# Shaping a nanobody against a bacterial glutaredoxin

How do you cover a patch where an aromatic ring, a proline and a cysteine sit among charged side chains? Burying nonpolar surface is generally favorable, but any polar group stripped of water along the way needs a new partner. That is the problem posed by this site on a glutaredoxin from Gammaproteobacteria, which is made mostly of loops and a little helix.

The target sequence: MAKIEIYTKHYCPHCKAAKHTLKRLGLTYREIEVSDNPTRLNEMKNRSQRRTVPQIFVGDHHVGGNDDLVASIRSGNFEQILERQGITHNAK

The starting nanobody: EVQLVESGGGLVQPGRSLTLSCAASGFTFSDYAMGWYRQAPGKQRELVAAIYFGHTYYADSVKGRFTISRDNAKNSIYLQMNSLRPEDTALYYCAADNTRTSDMYWGQGTQVTVSS

In silico complex, binder last:
């Protein structure tokens, strides 16, 4: 079971960047692709209160989009979230 | 008002080619991700091909046979469909995704029928 989930669209460059970042940090994630899945797109909108991809979650905690992920890593907040949830990672 | 108008559909024999066109108006075309979806009777609509800032996507069922292209000067996208098969028979829709708002806009569709 992956604790990290990312909502994506096939054609989204920021989604590609976010997935690359998660992989570089040694993280396992579940990709929820929404390009032709309106049910999952609505799920993303309801969970995140955002309309756009990507949207990244750690458990029930909403990290946000790619810019939010990058900012969270830079601030150390992302590492704290991972550690509070017992997730093994390479984040600093 | 946002408008997407598809053209180029028709009846063709298996193995032949068609080019679909989609003319867009009513929005800043270059900011949108553009795509072709198709829906066969009794099936779910599926994304066939998409293009955004030079990135392309193709469904596995059409890779190597279909090519999407984009001409921002003409506010148009195209779908070159080669080596057509009966399973490509569907209503083909042009779609525009406003990546800033995630609003989707759809054309009325153009029918492609592949049969001997």
């Amino acid at each position: 079971m992956a604790k990290i989930e990312i909502y994506t669209k096939h054609y989204c460059p920021h989604c590609k960047a976010a997935k690359h970042t998660l992989k570089r940090l040694g993280l396992t994630y579940r990709e929820i692709e929404v390009s032709d899945n309106p049910t999952r797109l609505n799920e993303m909108k309801n969970r995140s209160q955002r309309r756009t991809v990507p949207q990244i979650f750690v458990g029930d905690h909403h990290v946000g989009g790619n810019d939010d992920l990058v900012a969270s890593i830079r601030s150390g907040n992302f590492e704290q979230i991972l550690e509070r949830q017992g997730i093994t990672h390479n984040a600093k | 008002e946002v408008q997407l108008v598809e053209s180029g559909g028709g009846l063709v024999q298996p193995g032949r080619s068609l080019t679909l066109s989609c003319a867009a108006s009513g929005f800043t075309f270059s900011d949108y991700a553009m795509g072709w979806y198709r829906q066969a009777p009794g099936k779910q609509r599926e994304l066939v091909a998409a293009i955004y800032f030079g990135h392309t996507y193709y469904a596995d069922s059409v890779k190597g046979r279909f090519t999407i292209s984009r001409d921002n000067a003409k506010n148009s996208i195209y779908l070159q469909m080669n080596s057509l098969r009966p399973e490509d028979t569907a209503l083909y829709y042009c779609a525009a995704d406003n990546t800033r708002t995630s609003d989707m806009y759809w054309g009325q569709g153009t029918q492609v029928t592949v049969s001997s």

All structures and outcomes here are computed, and none has been checked by experiment. Residues are numbered sequentially along each chain, without an antibody numbering scheme. Each design makes one mutation in the binder and is compared with the incumbent, the best design so far.

## Design 1: glutamate in place of Thr101

The binder's Thr101, in CDR3, hydrogen bonds through its backbone to the target's Arg51. Glutamate here is predicted to be very harmful, and the nanobody no longer has a reliable placement. An acid near an arginine sounds attractive, but the existing bond depends on main-chain position, and the β-branched threonine may help set that. The starting design remains the incumbent.

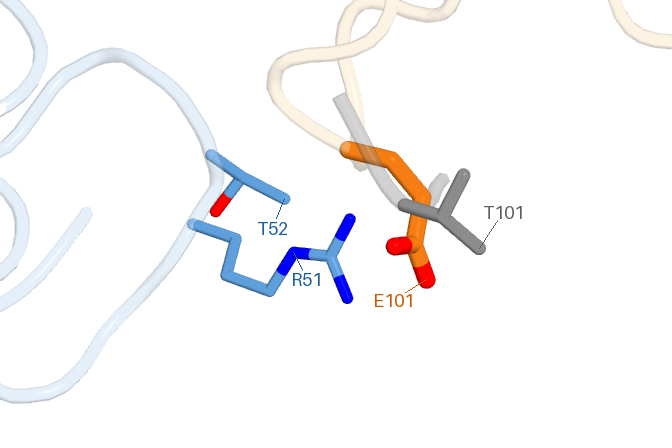
Glutamate (orange) in place of Thr101 (gray), with the target's Arg51 and Thr52 in blue. Dashes in these pictures mark polar contacts in a single prediction; the text counts only contacts that most of the models share.

## Design 2: isoleucine in place of His55

His55, in the binder's CDR2, has no consistent contact with the target. Isoleucine is predicted to stabilize the complex, and this design becomes the incumbent. The new side chain rests against the target's Tyr11 and Pro13. Both rings suit a hydrocarbon neighbor, although the benefit could also come from removing the histidine.

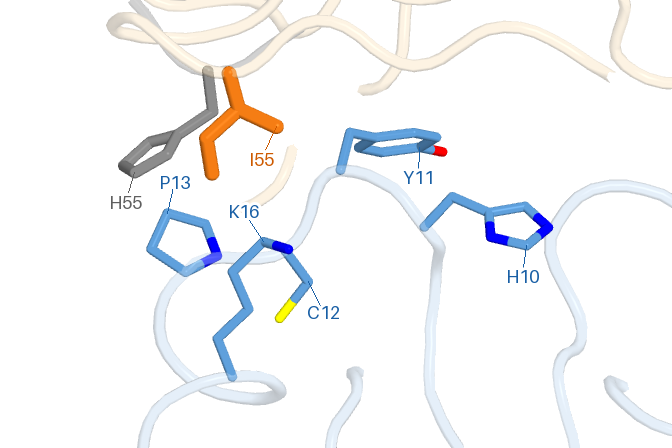
Isoleucine in place of His55, with the target's His10, Tyr11, Cys12, Pro13 and Lys16.

## Design 3: asparagine in place of Arg100

The binder's Arg100, in CDR3, only grazes the target's Thr52. Changing it to asparagine is predicted to destabilize the complex severely, leaving no convincing binding mode. So faint a contact does not explain so large a loss. Arginine may support the loop's shape or charge balance, and it stays.

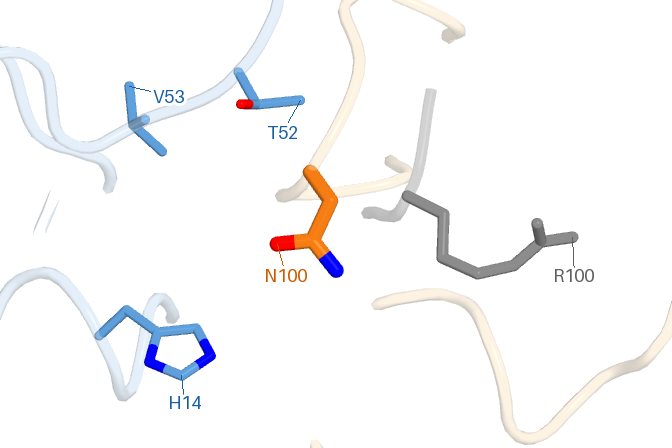
Asparagine in place of Arg100, overlaid on the incumbent's pose, with the target's His14, Thr52 and Val53.

## Design 4: asparagine in place of Tyr57

In CDR2, the binder's Tyr57 lies against the target's His10 and hydrogen bonds to it. Asparagine is predicted to do serious harm, so tyrosine is kept. The variant cannot be placed on the target with confidence. An amide can still hydrogen bond, but this one is probably too short and lacks the ring's broad face.

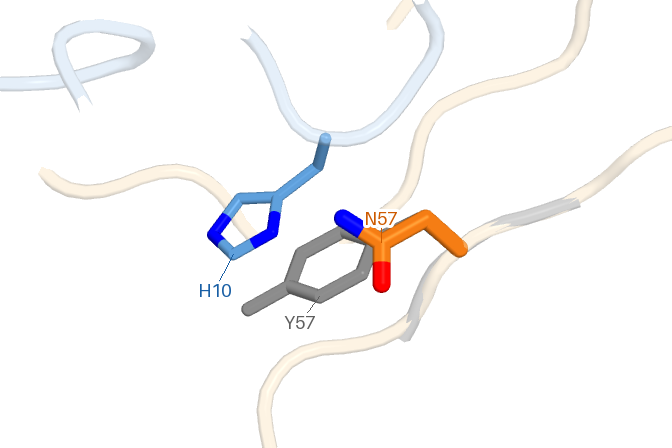
Asparagine in place of Tyr57, overlaid on the incumbent's pose, with the target's His10.

## Design 5: asparagine in place of Asp97

Asp97, in the binder's CDR3, forms a salt bridge with the target's Lys9 and both touches and hydrogen bonds to its Tyr11. The mutation to asparagine is predicted to be strongly destabilizing, and no dependable complex emerges. Because asparagine keeps nearly the same shape, the likely cause is the missing charge or the exchange of an acceptor oxygen for a donor group. Aspartate stays.

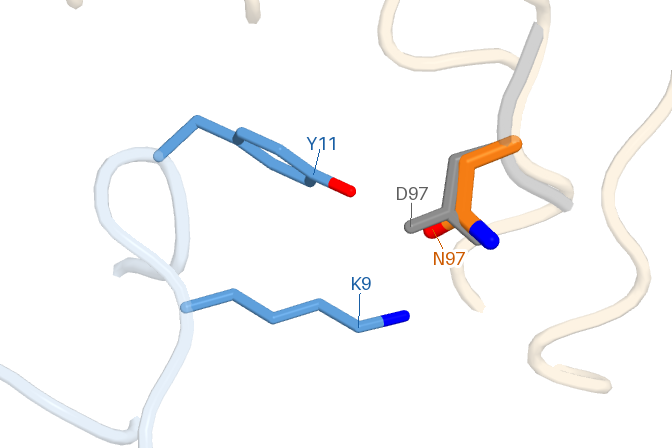
Asparagine in place of Asp97, overlaid on the incumbent's pose, with the target's Lys9 and Tyr11.

## Design 6: histidine in place of Tyr52

The binder's Tyr52, in CDR2, sits against the target's helical Pro13. Histidine is predicted to be harmful and is not carried forward. It makes only glancing contact with the target's Tyr11 and Pro13. Proline pairs well with electron-rich aromatic faces, and the smaller, more polar imidazole probably covers it less effectively.

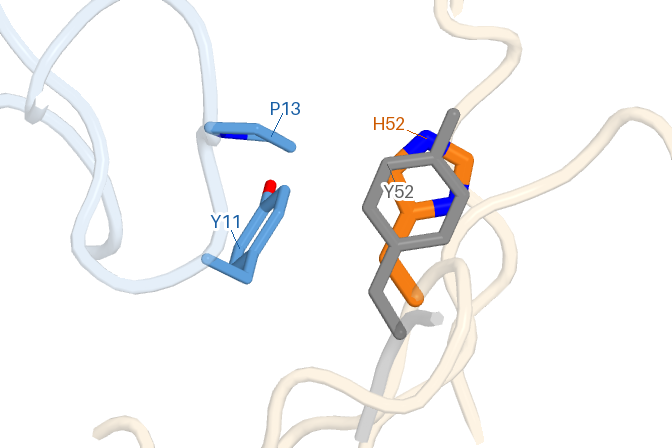
Histidine in place of Tyr52, with the target's Tyr11 and Pro13.

## Design 7: histidine in place of Met104

Met104, in the binder's CDR3, just brushes the target's Tyr11. Putting histidine here is predicted to destabilize the complex, so the incumbent stands. His104 hydrogen bonds to the target's Arg24, but with the nanobody docked differently. The new bond belongs to another arrangement, which presumably offers less overall than the original.

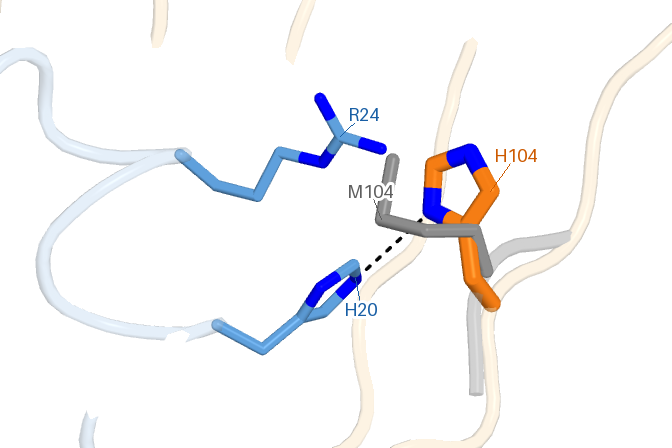
Histidine in place of Met104, with the earlier binder overlaid on the variant's pose and the target's His20 and Arg24 drawn.

## Design 8: glutamate in place of Phe53

The binder's Phe53, in CDR2, has no lasting partner on the target. Glutamate is predicted to be helpful and joins the incumbent. Glu53 itself only skims the target's Pro13. Elsewhere, the binder's Thr99 now meets the target's Tyr11, while the binder's Ser102 loses its hydrogen bond to the target's Lys9. These changes give no clear explanation, though trading an unused hydrophobic ring for an acid may suit a site with several basic residues.

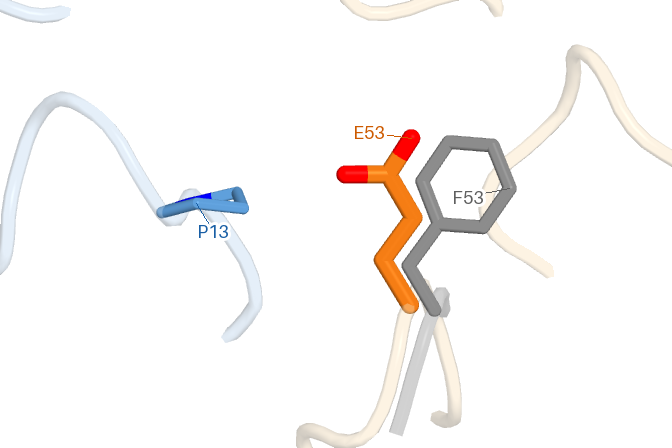
Glutamate in place of Phe53, with the target's Pro13.

## Design 9: tryptophan in place of Asp103

The binder's Asp103, in CDR3, forms a salt bridge with the target's Arg51 in the starting design but touches it only lightly in the incumbent. Tryptophan is predicted to be highly damaging, with no trustworthy docking, so aspartate remains. Charges attract even without close contact, and the mutation probably removes that attraction while adding bulk that is hard to house.

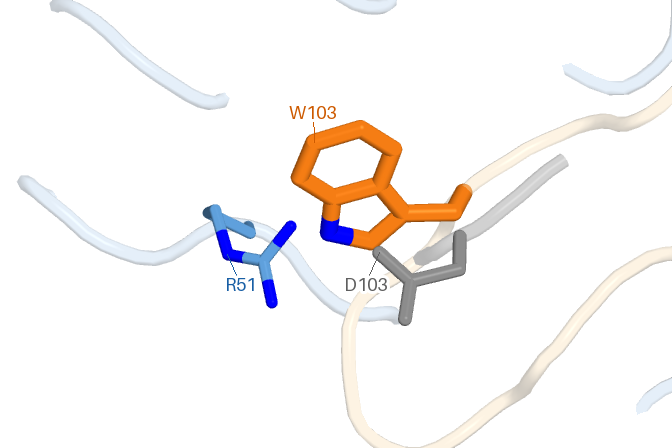
Tryptophan in place of Asp103, overlaid on the incumbent's pose, with the target's Arg51.

## Design 10: leucine in place of Thr99

Thr99, in the binder's CDR3, leans on the target's Tyr11. With leucine, the complex is predicted to be more stable, giving a new incumbent. Leu99 keeps that contact and also reaches the target's Cys12. A longer, wholly nonpolar side chain plausibly fits the space beside the ring and the cysteine better.

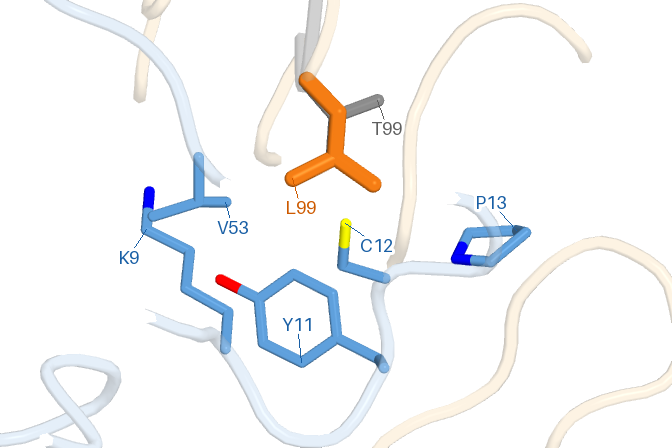
Leucine in place of Thr99, with the target's Lys9, Tyr11, Cys12, Pro13 and Val53.

## Design 11: isoleucine in place of Leu99

The binder's Leu99 now contacts the target's Tyr11 and Cys12. Its isomer isoleucine is predicted to be harmful, and leucine is retained. Ile99 touches the same residues, so the partners alone do not account for the difference. Branching closer to the backbone may make the fit less snug or constrain the loop.

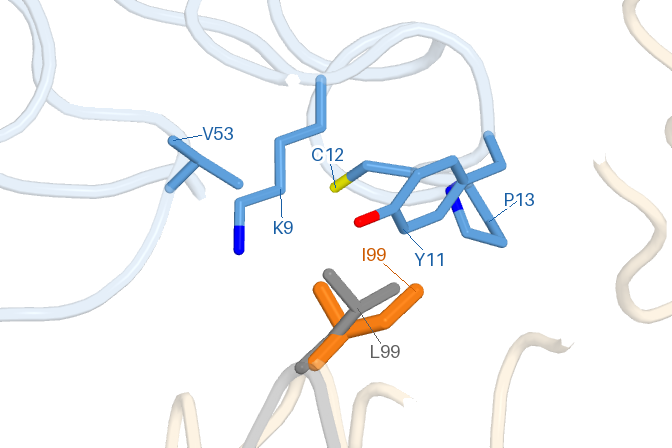
Isoleucine in place of Leu99, with the target's Lys9, Tyr11, Cys12, Pro13 and Val53.

## Design 12: phenylalanine in place of Ala33

In CDR1, the binder's Ala33 is tucked against the target's Tyr11. Phenylalanine is predicted to destabilize the complex greatly, and the binder's position becomes uncertain. Where alanine already reaches the target, there is probably no room for an added ring. Alanine stays.

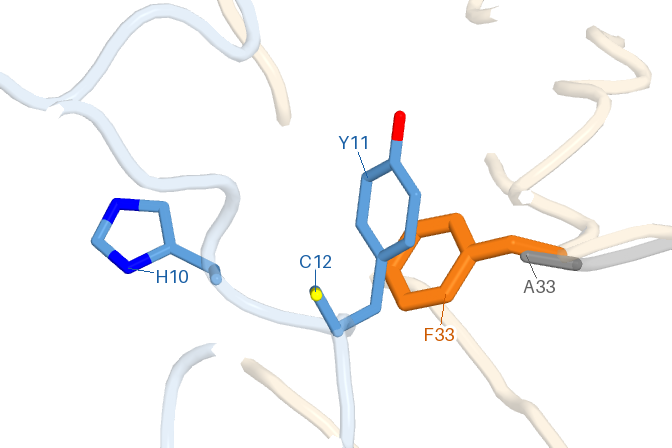
Phenylalanine in place of Ala33, overlaid on the incumbent's pose, with the target's His10, Tyr11 and Cys12.

## Design 13: tyrosine in place of Asp97

The binder's Asp97 still pairs with the target's Lys9 and hydrogen bonds to its Tyr11. Tyrosine here is predicted to be very harmful, yielding no credible bound arrangement, and is set aside. Crowding may contribute, but asparagine fares similarly without extra bulk, which points to the lost charge as the shared cause.

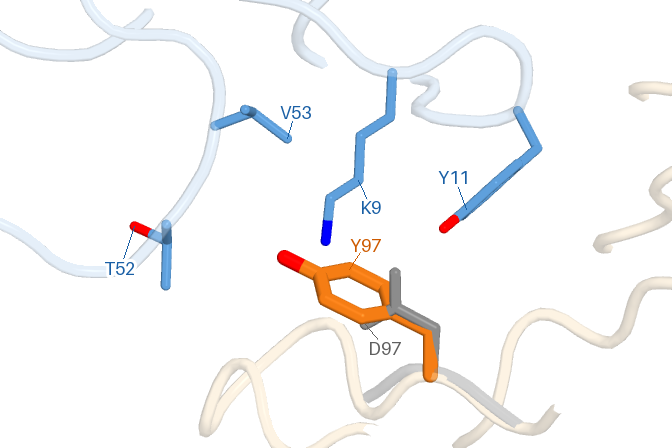
Tyrosine in place of Asp97, overlaid on the incumbent's pose, with the target's Lys9, Tyr11, Thr52 and Val53.

## Design 14: tryptophan in place of Ile55

In the incumbent's CDR2, Ile55 lies across the target's Tyr11, Pro13 and Lys16. Tryptophan is predicted to destabilize the complex, so isoleucine is kept. Of those partners, Trp55 retains only Lys16. The rigid indole may be too large to settle beside the two rings and may hinder the fit of its neighbors.

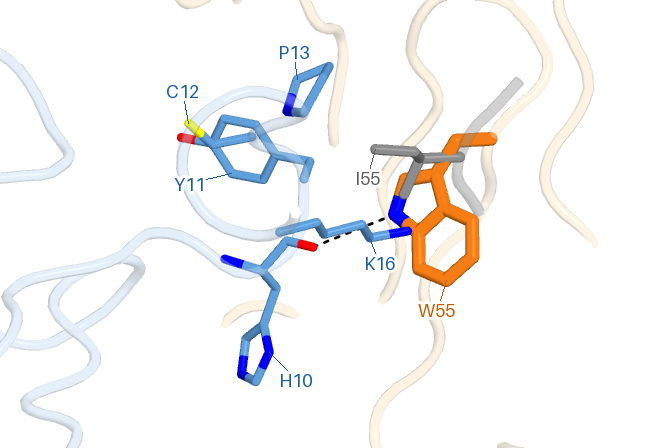
Tryptophan in place of Ile55, with the target's His10, Tyr11, Cys12, Pro13 and Lys16.

## Design 15: glycine in place of Ser102

The binder's Ser102, in CDR3, rests on the target's Arg51 and hydrogen bonds to that residue's backbone. Glycine is predicted to be helpful, and this design takes over as the incumbent. Gly102 makes only marginal contact with the target's Arg51 and Thr52, so direct interactions do not explain the gain. Glycine permits backbone angles that other residues disfavor, which may let the loop relax.

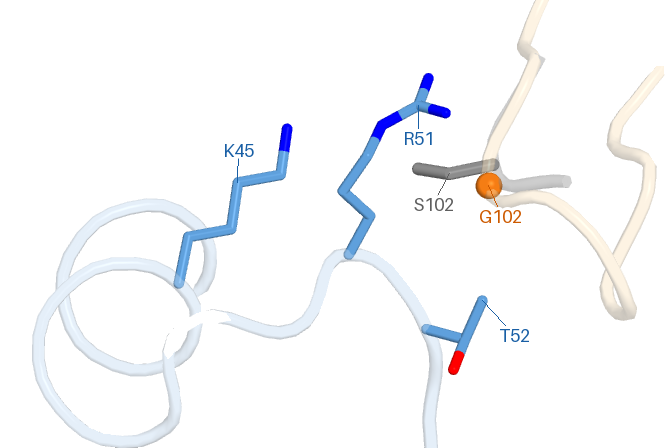
Glycine in place of Ser102, with the target's Lys45, Arg51 and Thr52.

## Design 16: isoleucine in place of Leu99, with Gly102 present

In the glycine-containing loop, the binder's Leu99 still meets the target's Tyr11 and Cys12. Isoleucine is again predicted to be harmful, and leucine stays. Ile99 keeps both partners. The binder's Gly102 gains a backbone hydrogen bond to the target's Arg51, while its framework Leu47 loses contact with the target's Ser35. The same outcome in two backgrounds suggests a preference for leucine's shape.

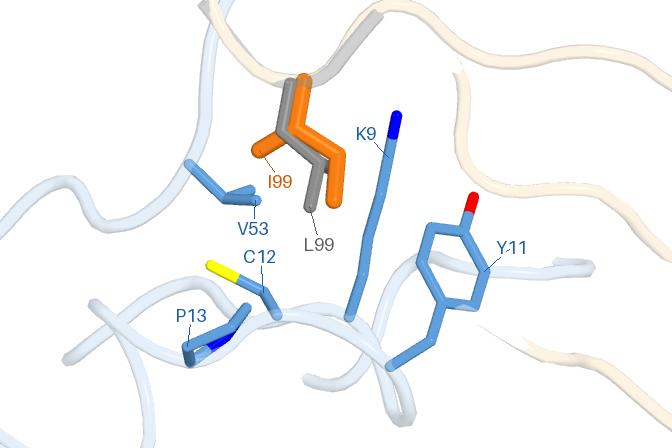
Isoleucine in place of Leu99, with the target's Lys9, Tyr11, Cys12, Pro13 and Val53.

## Design 17: glutamine in place of Ile55

The binder's Ile55 contacts the target's Tyr11, Pro13 and Lys16. Glutamine is predicted to be harmless, leaving the complex about as stable and the incumbent unchanged. Yet Gln55 makes no persistent contact with the target. Isoleucine's packing therefore seems dispensable in this background, and its earlier benefit may owe something to removing histidine.

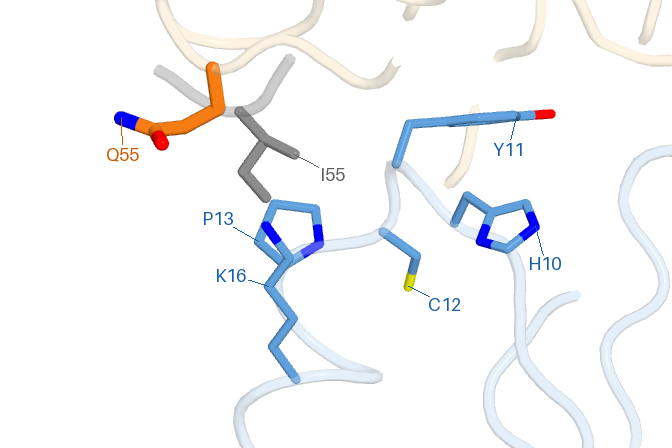
Glutamine in place of Ile55, with the target's His10, Tyr11, Cys12, Pro13 and Lys16.

## Glu53, Ile55, Leu99 and Gly102 together

The best of the series is design 15, with glutamate in place of Phe53, isoleucine in place of His55, leucine in place of Thr99 and glycine in place of Ser102. Its interface is modelled with confidence, and the complex is predicted to be far more stable than the starting one.

Its sequence: EVQLVESGGGLVQPGRSLTLSCAASGFTFSDYAMGWYRQAPGKQRELVAAIYEGITYYADSVKGRFTISRDNAKNSIYLQMNSLRPEDTALYYCAADNLRTGDMYWGQGTQVTVSS

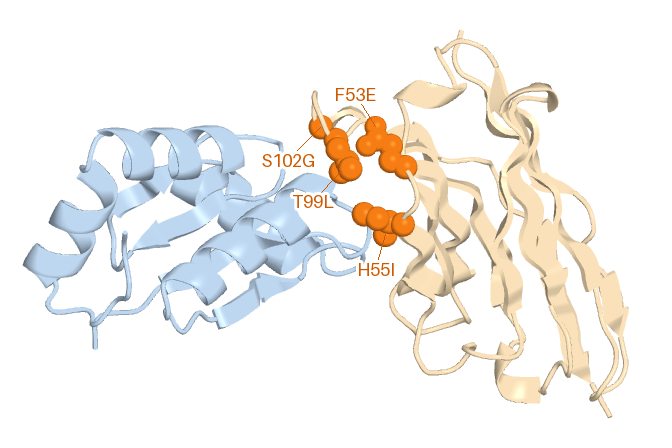
The whole final complex, with the target pale blue, the binder pale orange and the side chains that differ from the start as orange spheres.

## What this target wants from a binder

The predictions favor a binder that surrounds the target's Tyr11 with closely fitted side chains: a small Ala33, a leucine at 99 that also reaches the target's Cys12, and a negatively charged Asp97 paired with the target's Lys9. They also favor tyrosines at binder positions 52 and 57, against the target's Pro13 and His10 respectively. The binder's Ala50 touches Tyr11 too, and its framework Tyr37 and Leu47 engage the target's Ser35 and Asp36, but no design varies those three positions.

Near the target's Arg51 and Thr52, the preferred CDR3 keeps Arg100, the backbone hydrogen bond from Thr101 and the salt bridge from Asp103, with glycine at 102. In CDR2, glutamate is favored over phenylalanine at 53, and position 55 accepts isoleucine or glutamine.

The predictions argue against neutralizing the binder's Asp97, putting large aromatics at 33, 55, 97 or 103, shrinking the tyrosines at 52 and 57, or using isoleucine at 99 or glutamate at 101. They also caution against treating a lightly contacting residue as free to change, since the mutations at the binder's Arg100, Asp103 and Met104 are all predicted to be harmful.